# Mutating a minibinder against a cupin domain protein

The target is a cupin domain protein from Euryarchaeota.

Target sequence: MFFFYDRAEVVEMLPGLTRRTLVSDEKLMICRFDLEKGVEIPGHSHHQDQAGYVVSGRIRLSVDGKNCDLGPGDSYSAPSGAVHSALALERSVVVDTFSPPREDYRNTGD

Starting binder sequence: DLSEERERLLRILRVQEKQAERRKRQGDPDAEEFSEKLAVYQELVKKAKTPSEFERVKKEAVELFAEYLA

In silico complex, binder last:
Amino acid sequence: MFFFYDRAEVVEMLPGLTRRTLVSDEKLMICRFDLEKGVEIPGHSHHQDQAGYVVSGRIRLSVDGKNCDLGPGDSYSAPSGAVHSALALERSVVVDTFSPPREDYRNTGD
Amino acid sequence: DLSEERERLLRILRVQEKQAERRKRQGDPDAEEFSEKLAVYQELVKKAKTPSEFERVKKEAVELFAEYLA
């Protein structure tokens, strides 16, 4: 099955944080997040395993108290229950995967 | 302009409520309390009169969203 960027619903979840759910199936979800410079996602956790990939920009990421600045091509993992946070040091684009899917992030009608 | 920022934040609150409703259907025990808090902030956002009051309410709402992202 194929998924197209232009067909995803655009959802602003926090001021300056926009989500597009690109892949949404039974076991896997891929979301694109666009972050304005200076946007902070405070520390949180969830039962899904999450792995992310920085497409552009620069993100200061914390996972279970370990901090790193990530640039294009870099990746991270937040296993189930790991507390993680992010700060966009520049305007950034990140692709995150979730397993199992975040049911609250599905597009309308999925 | 405060009215544009207010409208933007109200739209974000509606997104959060829609996500909370989905979580309720999935049996998340925290989703009901989250929805109740979201309703409080919807009213506070509508009623904030000054820029400094609005920024305080916005900051608190964003902290609420982050607390319940999990």

All structures and effects on binding described here are computational predictions, and none has been measured at the bench.

## Val62 to Ala

Changing Val62 to Ala in the binder's third helix is computed to be strongly unfavorable. Valine rests against the target's Pro15, whereas the mutant cannot be placed reliably on the target. The two lost methyl groups probably supply important nonpolar contact with the proline ring. The starting binder remains the template, the best design so far, from which each mutant is made and against which it is judged.

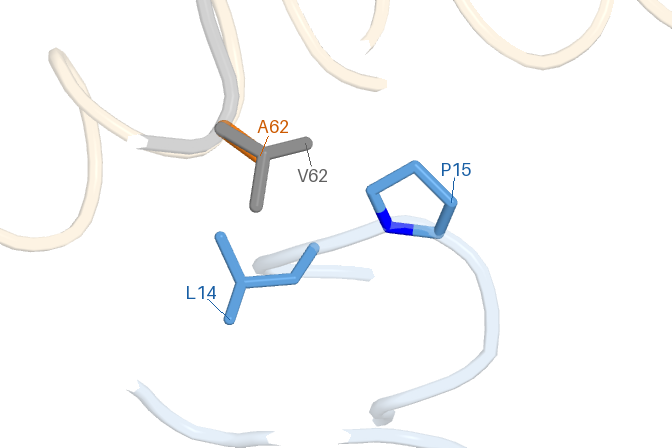
Val62 to Ala near target Leu14 and Pro15, with the old side chain gray, the new one orange and target residues blue. Here and below, any dashes link polar atoms that lie close in one sampled model; some don't hold up in repeat predictions, and the text doesn't count them.

## Ala70 to Gln

At the binder's C-terminus, Ala70 to Gln is computed to be neutral. Alanine sits against target Ser45 and His46, while glutamine only grazes these and Arg102. The longer polar side chain seems to find no useful partner, and the template keeps alanine.

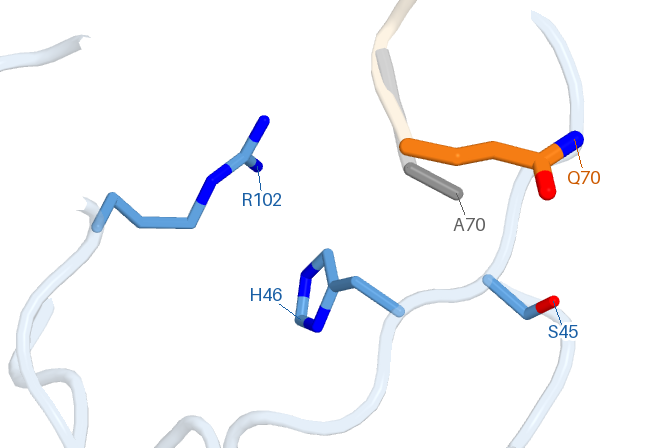
Ala70 to Gln beside target Ser45, His46 and Arg102.

## Gln26 to Arg

Gln26 to Arg, in helix 1, comes out unfavorable in the computation. Glutamine lies against target Glu103, so a positive charge might seem suitable, yet the mutant has no dependable binding pose. The contacts do not explain why. Gln26 stays.

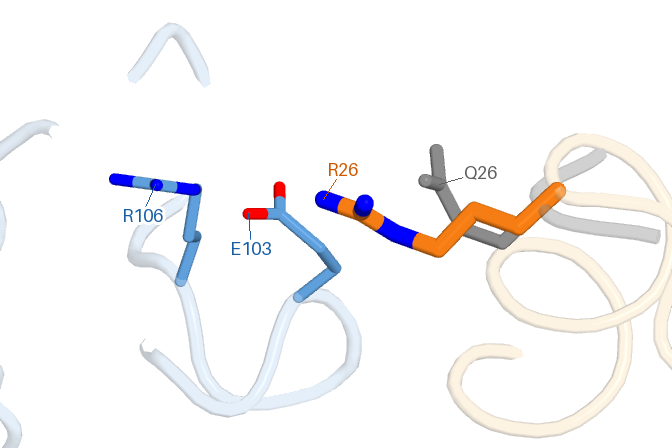
Gln26 to Arg, overlaid on the template's pose, near target Glu103 and Arg106.

## Ala66 to Lys

Ala66 to Lys, in helix 3, is computed to be favorable. Alanine touches only target Pro42, while lysine also reaches Leu14, suggesting that its long hydrocarbon stem covers more nonpolar surface.

Elsewhere, binder Arg8 loses its packing against target Glu12 and its salt bridge to Glu36. Binder Arg22 gains contact with target Arg106 and trades a hydrogen bond to the Asp104 backbone for one to that of Asn107. This mutant becomes the template.

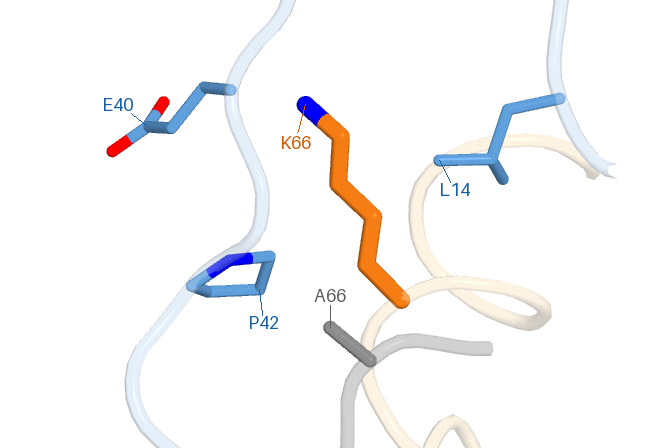
Ala66 to Lys among target Leu14, Glu40 and Pro42.

## Gln19 to Glu

For Gln19 to Glu in helix 1, the computed effect is very unfavorable. The binder's glutamine hydrogen-bonds to target Arg19 and lies against Asp104 and Tyr105. Glutamate has a similar shape but puts a negative charge close to Asp104, making repulsion the likely cause. Binder Arg22 also loses its hold on target Arg106 and Asn107. The mutation is dropped.

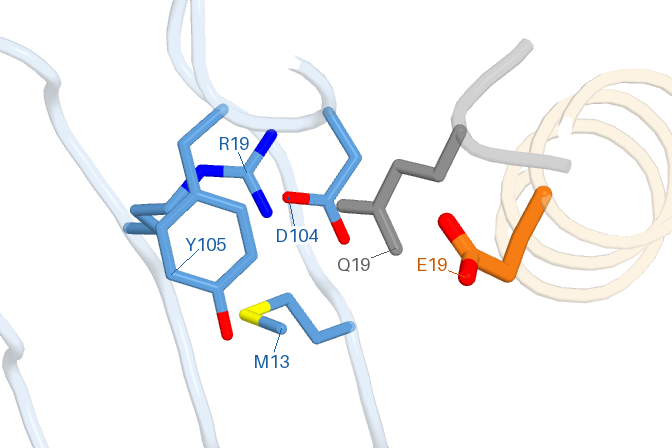
Gln19 to Glu with target Met13, Arg19, Asp104 and Tyr105.

## Arg22 to His

One helical turn along, Arg22 to His is computed to be unfavorable. Histidine still meets target Glu103 and Asp104, but lacks arginine's contact with Arg106 and its hydrogen bonds to the Arg106 and Asn107 backbone. Binder Gln19 also disengages from target Arg19, Asp104 and Tyr105, so the cost may lie outside position 22 itself. The template is unchanged.

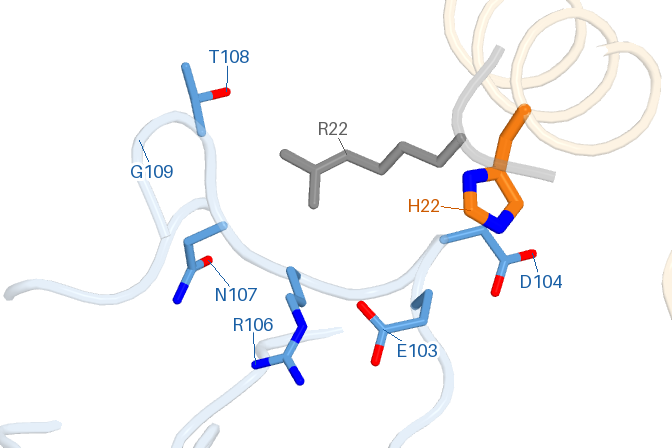
Arg22 to His near target Glu103, Asp104, Arg106 and Asn107.

## Phe65 to Trp

The computation finds Phe65 to Trp, in helix 3, highly unfavorable. Tryptophan retains phenylalanine's contact with target Leu14 and adds Pro42. However, binder Gln19 exchanges its contacts with target Arg19 and Tyr105 for a hydrogen bond to Asp104, and binder Arg22 stops packing against target Arg106. The larger ring may shift how the whole binder sits. Phe65 is retained.

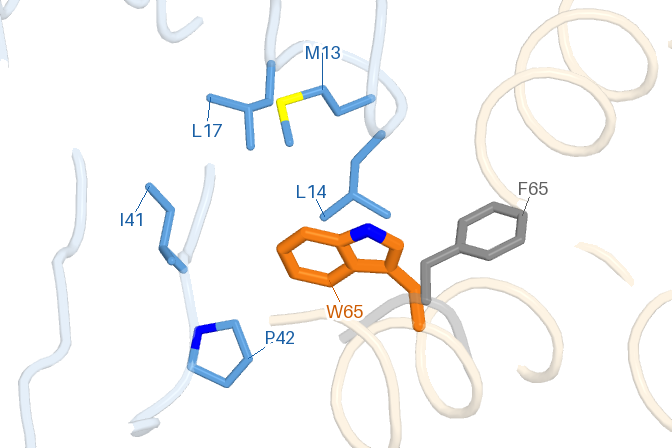
Phe65 to Trp facing target Met13, Leu14, Leu17, Ile41 and Pro42.

## Leu69 to Trp

The computation finds Leu69 to Trp, in the binder's C-terminal loop, highly favorable. In the template, leucine touches only target Pro42. Tryptophan spreads across Met13, Leu14, Leu17, Ile41, Pro42 and His44, and its broad ring probably fills a largely hydrophobic hollow that leucine leaves open. Binder Lys66 also gains a salt bridge to target Glu40. The template now carries Lys66 and Trp69.

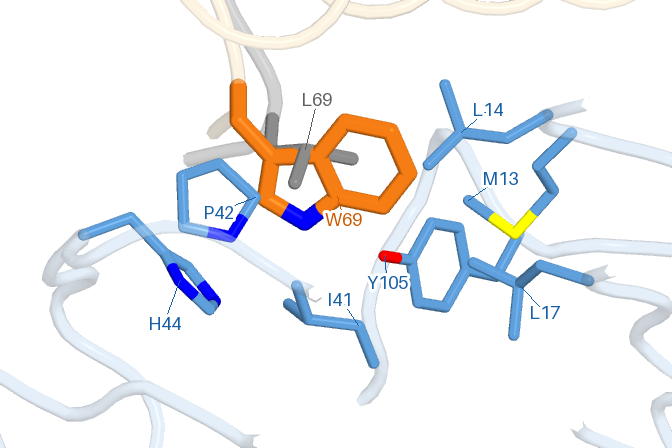
Leu69 to Trp with target Met13, Leu14, Leu17, Ile41, Pro42 and His44.

## Arg23 to Asp

Arg23 to Asp, in helix 1, is computed to be strongly unfavorable. Arginine leans on target Asp104, while aspartate makes no lasting contact, as might be expected of a short acid facing another acid. Binder Val15 and Gln19 also lose contacts, which the gains of Arg8 at target Glu12 and Glu36 do not offset. Arg23 stays.

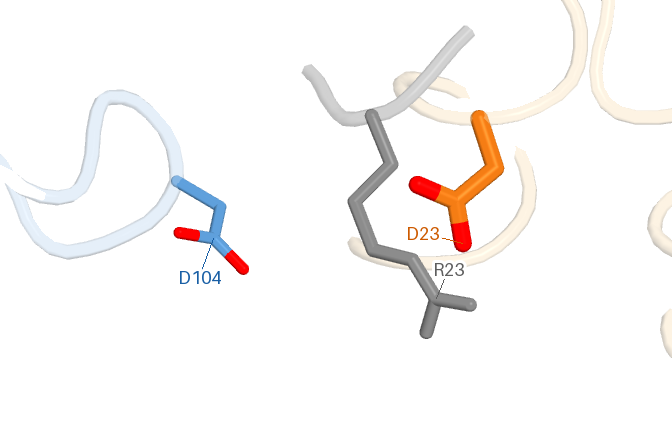
Arg23 to Asp opposite target Asp104.

## Val15 to Glu

Changing Val15 to Glu in helix 1 has an unfavorable computed effect. Valine touches target Val11 and Met13, but glutamate keeps only Val11, and its charge probably suits this nonpolar patch poorly. Binder Gln19 also leaves target Arg19 and Tyr105 and bonds to the Asp104 backbone. The template keeps valine.

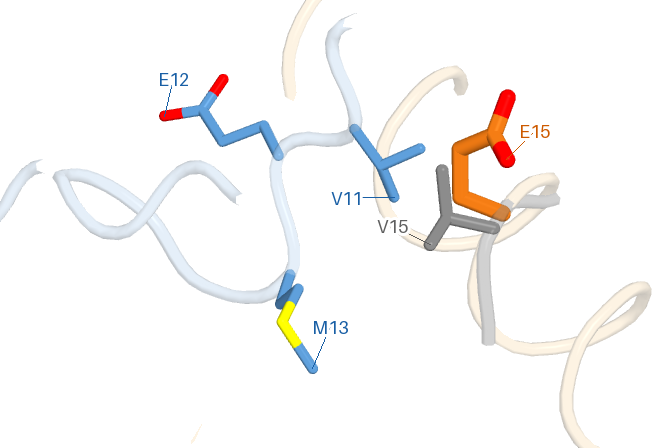
Val15 to Glu alongside target Val11, Glu12 and Met13.

## Trp69 to Phe

Trp69 to Phe is computed to be unfavorable. Phenylalanine reaches the same target residues as tryptophan, but binder Val15, Gln19 and Lys58 lose touch with target Met13, Tyr105 and Pro15, respectively. The smaller ring may fill the hollow less completely and seat the binder differently. Trp69 is kept.

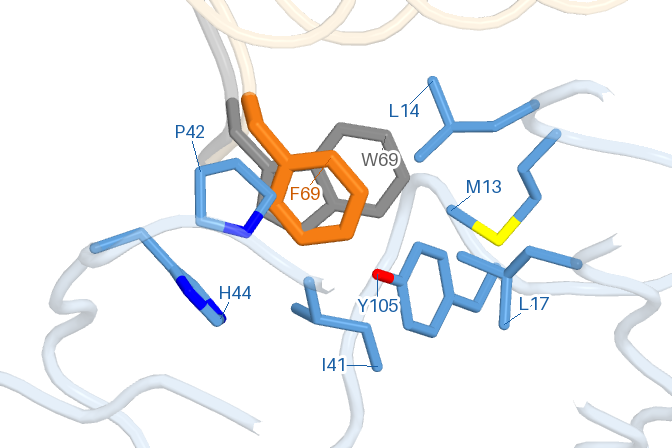
Trp69 to Phe with target Met13, Leu14, Leu17, Ile41, Pro42 and His44.

## Ile12 to Tyr

In helix 1, Ile12 to Tyr gives a very unfavorable prediction. The binder's isoleucine nestles against target Glu12, Met13, Leu14 and Pro15, and with tyrosine no trustworthy arrangement of the complex emerges. A long aromatic side chain plausibly does not fit so close to the target. The mutant is set aside.

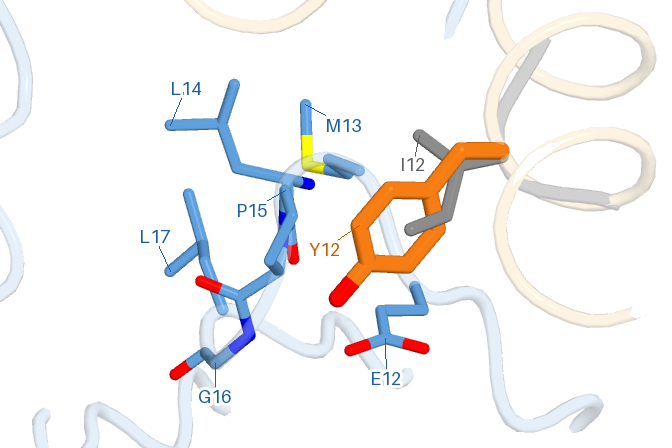
Ile12 to Tyr, overlaid on the template's pose, beside target Glu12 through Leu17.

## Arg8 to Val

Arg8 to Val, early in helix 1, is computed to be strongly unfavorable. Arginine forms a salt bridge with target Glu12, which the short, uncharged valine scarcely reaches. Losing this charge pair is the likely cost, though binder Val15 and Gln19 also part from target Met13 and Tyr105. Arg8 remains.

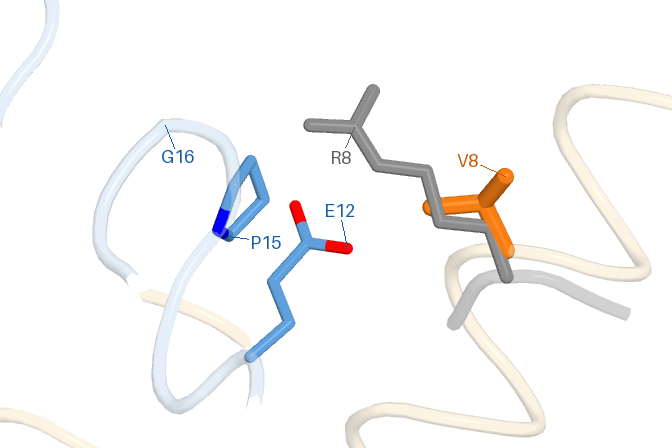
Arg8 to Val near target Glu12, Pro15 and Gly16.

## Ile12 to Leu

The computed result for Ile12 to Leu is unfavorable. Leucine covers the same target stretch, Glu12 through Pro15, but binder Val15 and Lys58 lose contacts, and Lys66 swaps its salt bridge to target Glu40 for contact with Leu14. Because the two side chains are isomers, the position of the branch appears to matter. The template keeps isoleucine.

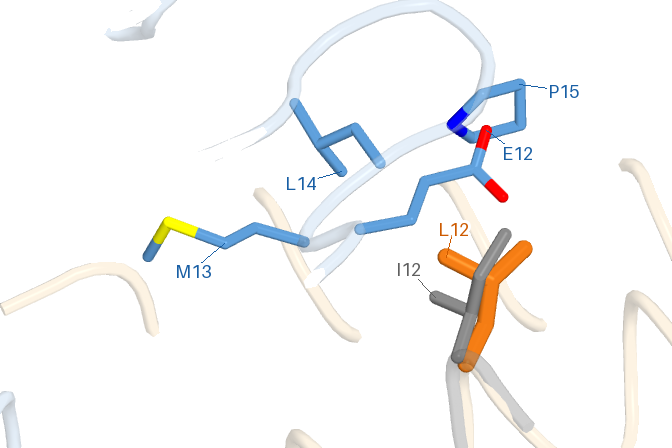
Ile12 to Leu against target Glu12, Met13, Leu14 and Pro15.

## Gln26 to Tyr

Gln26 to Tyr is computed to make little difference. Tyrosine preserves the contact with target Glu103 and adds a hydrogen bond to it, which may merely replace one with water. The mutation is not carried forward.

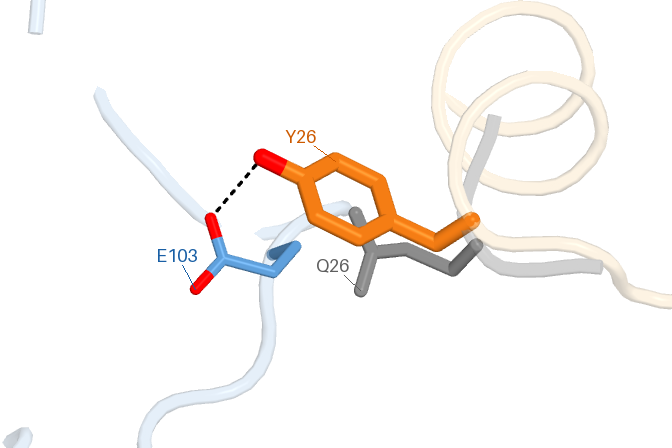
Gln26 to Tyr next to target Glu103.

## Arg22 to Phe

Arg22 to Phe is computed to be favorable. Phenylalanine stays against target Glu103 and Asp104 while giving up the hydrogen bond to the Arg106 backbone. Binder Arg8 regains packing against target Glu12, binder Val15 loses target Met13, and binder Gln19 loses target Arg19 and Tyr105.

These contacts do not readily explain the gain. Unlike the histidine mutant, this one keeps binder Gln19 against target Asp104, although the two come from different templates. Phe22 joins the template.

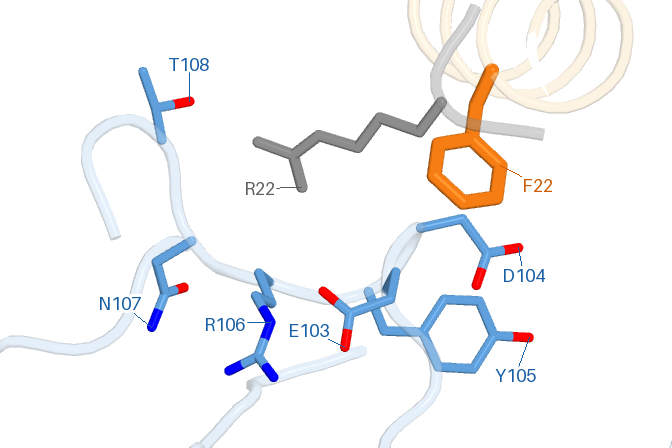
Arg22 to Phe beside target Glu103 through Thr108.

## The final design

The best design combines Arg22 to Phe, Ala66 to Lys and Leu69 to Trp. It is computed to be far more favorable than the starting binder, and its interface is predicted with confidence.

Final binder sequence: DLSEERERLLRILRVQEKQAEFRKRQGDPDAEEFSEKLAVYQELVKKAKTPSEFERVKKEAVELFKEYWA

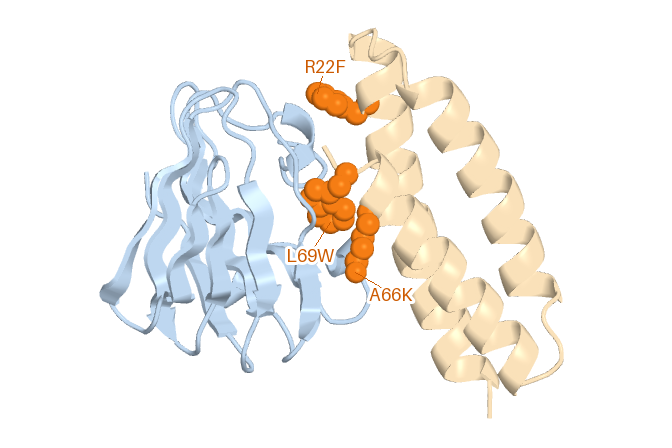
The final complex, with the target pale blue, the binder pale orange and the side chains that differ from the start as orange spheres.

## What this target wants from a binder

The predictions favor close nonpolar packing around target Leu14, Pro15 and Pro42. The largest gain comes from tryptophan at binder position 69, where phenylalanine and leucine both do worse. Ile12, Val15, Val62 and Phe65 complete the binder's hydrophobic face, and each is preferred over the replacements tried.

Around this face, the predictions favor Arg8 paired with target Glu12, and Lys66 reaching target Pro42 and Glu40. Binder Gln16 bonds to the target's Met13 backbone and binder Lys58 rests on target Pro15, though neither is tested by mutation. Near target Glu103 and Asp104, the favored binder residues are a neutral Gln19, an aromatic Phe22 and a basic Arg23, although the last makes no steady contact in the final model. Binder positions 26 and 70 accept tyrosine and glutamine, respectively, without benefit.

The predictions argue against acids at binder positions 15, 19 and 23, shorter side chains at 8 and 62, bulkier rings at 12 and 65, leucine at 12, histidine at 22 and arginine at 26.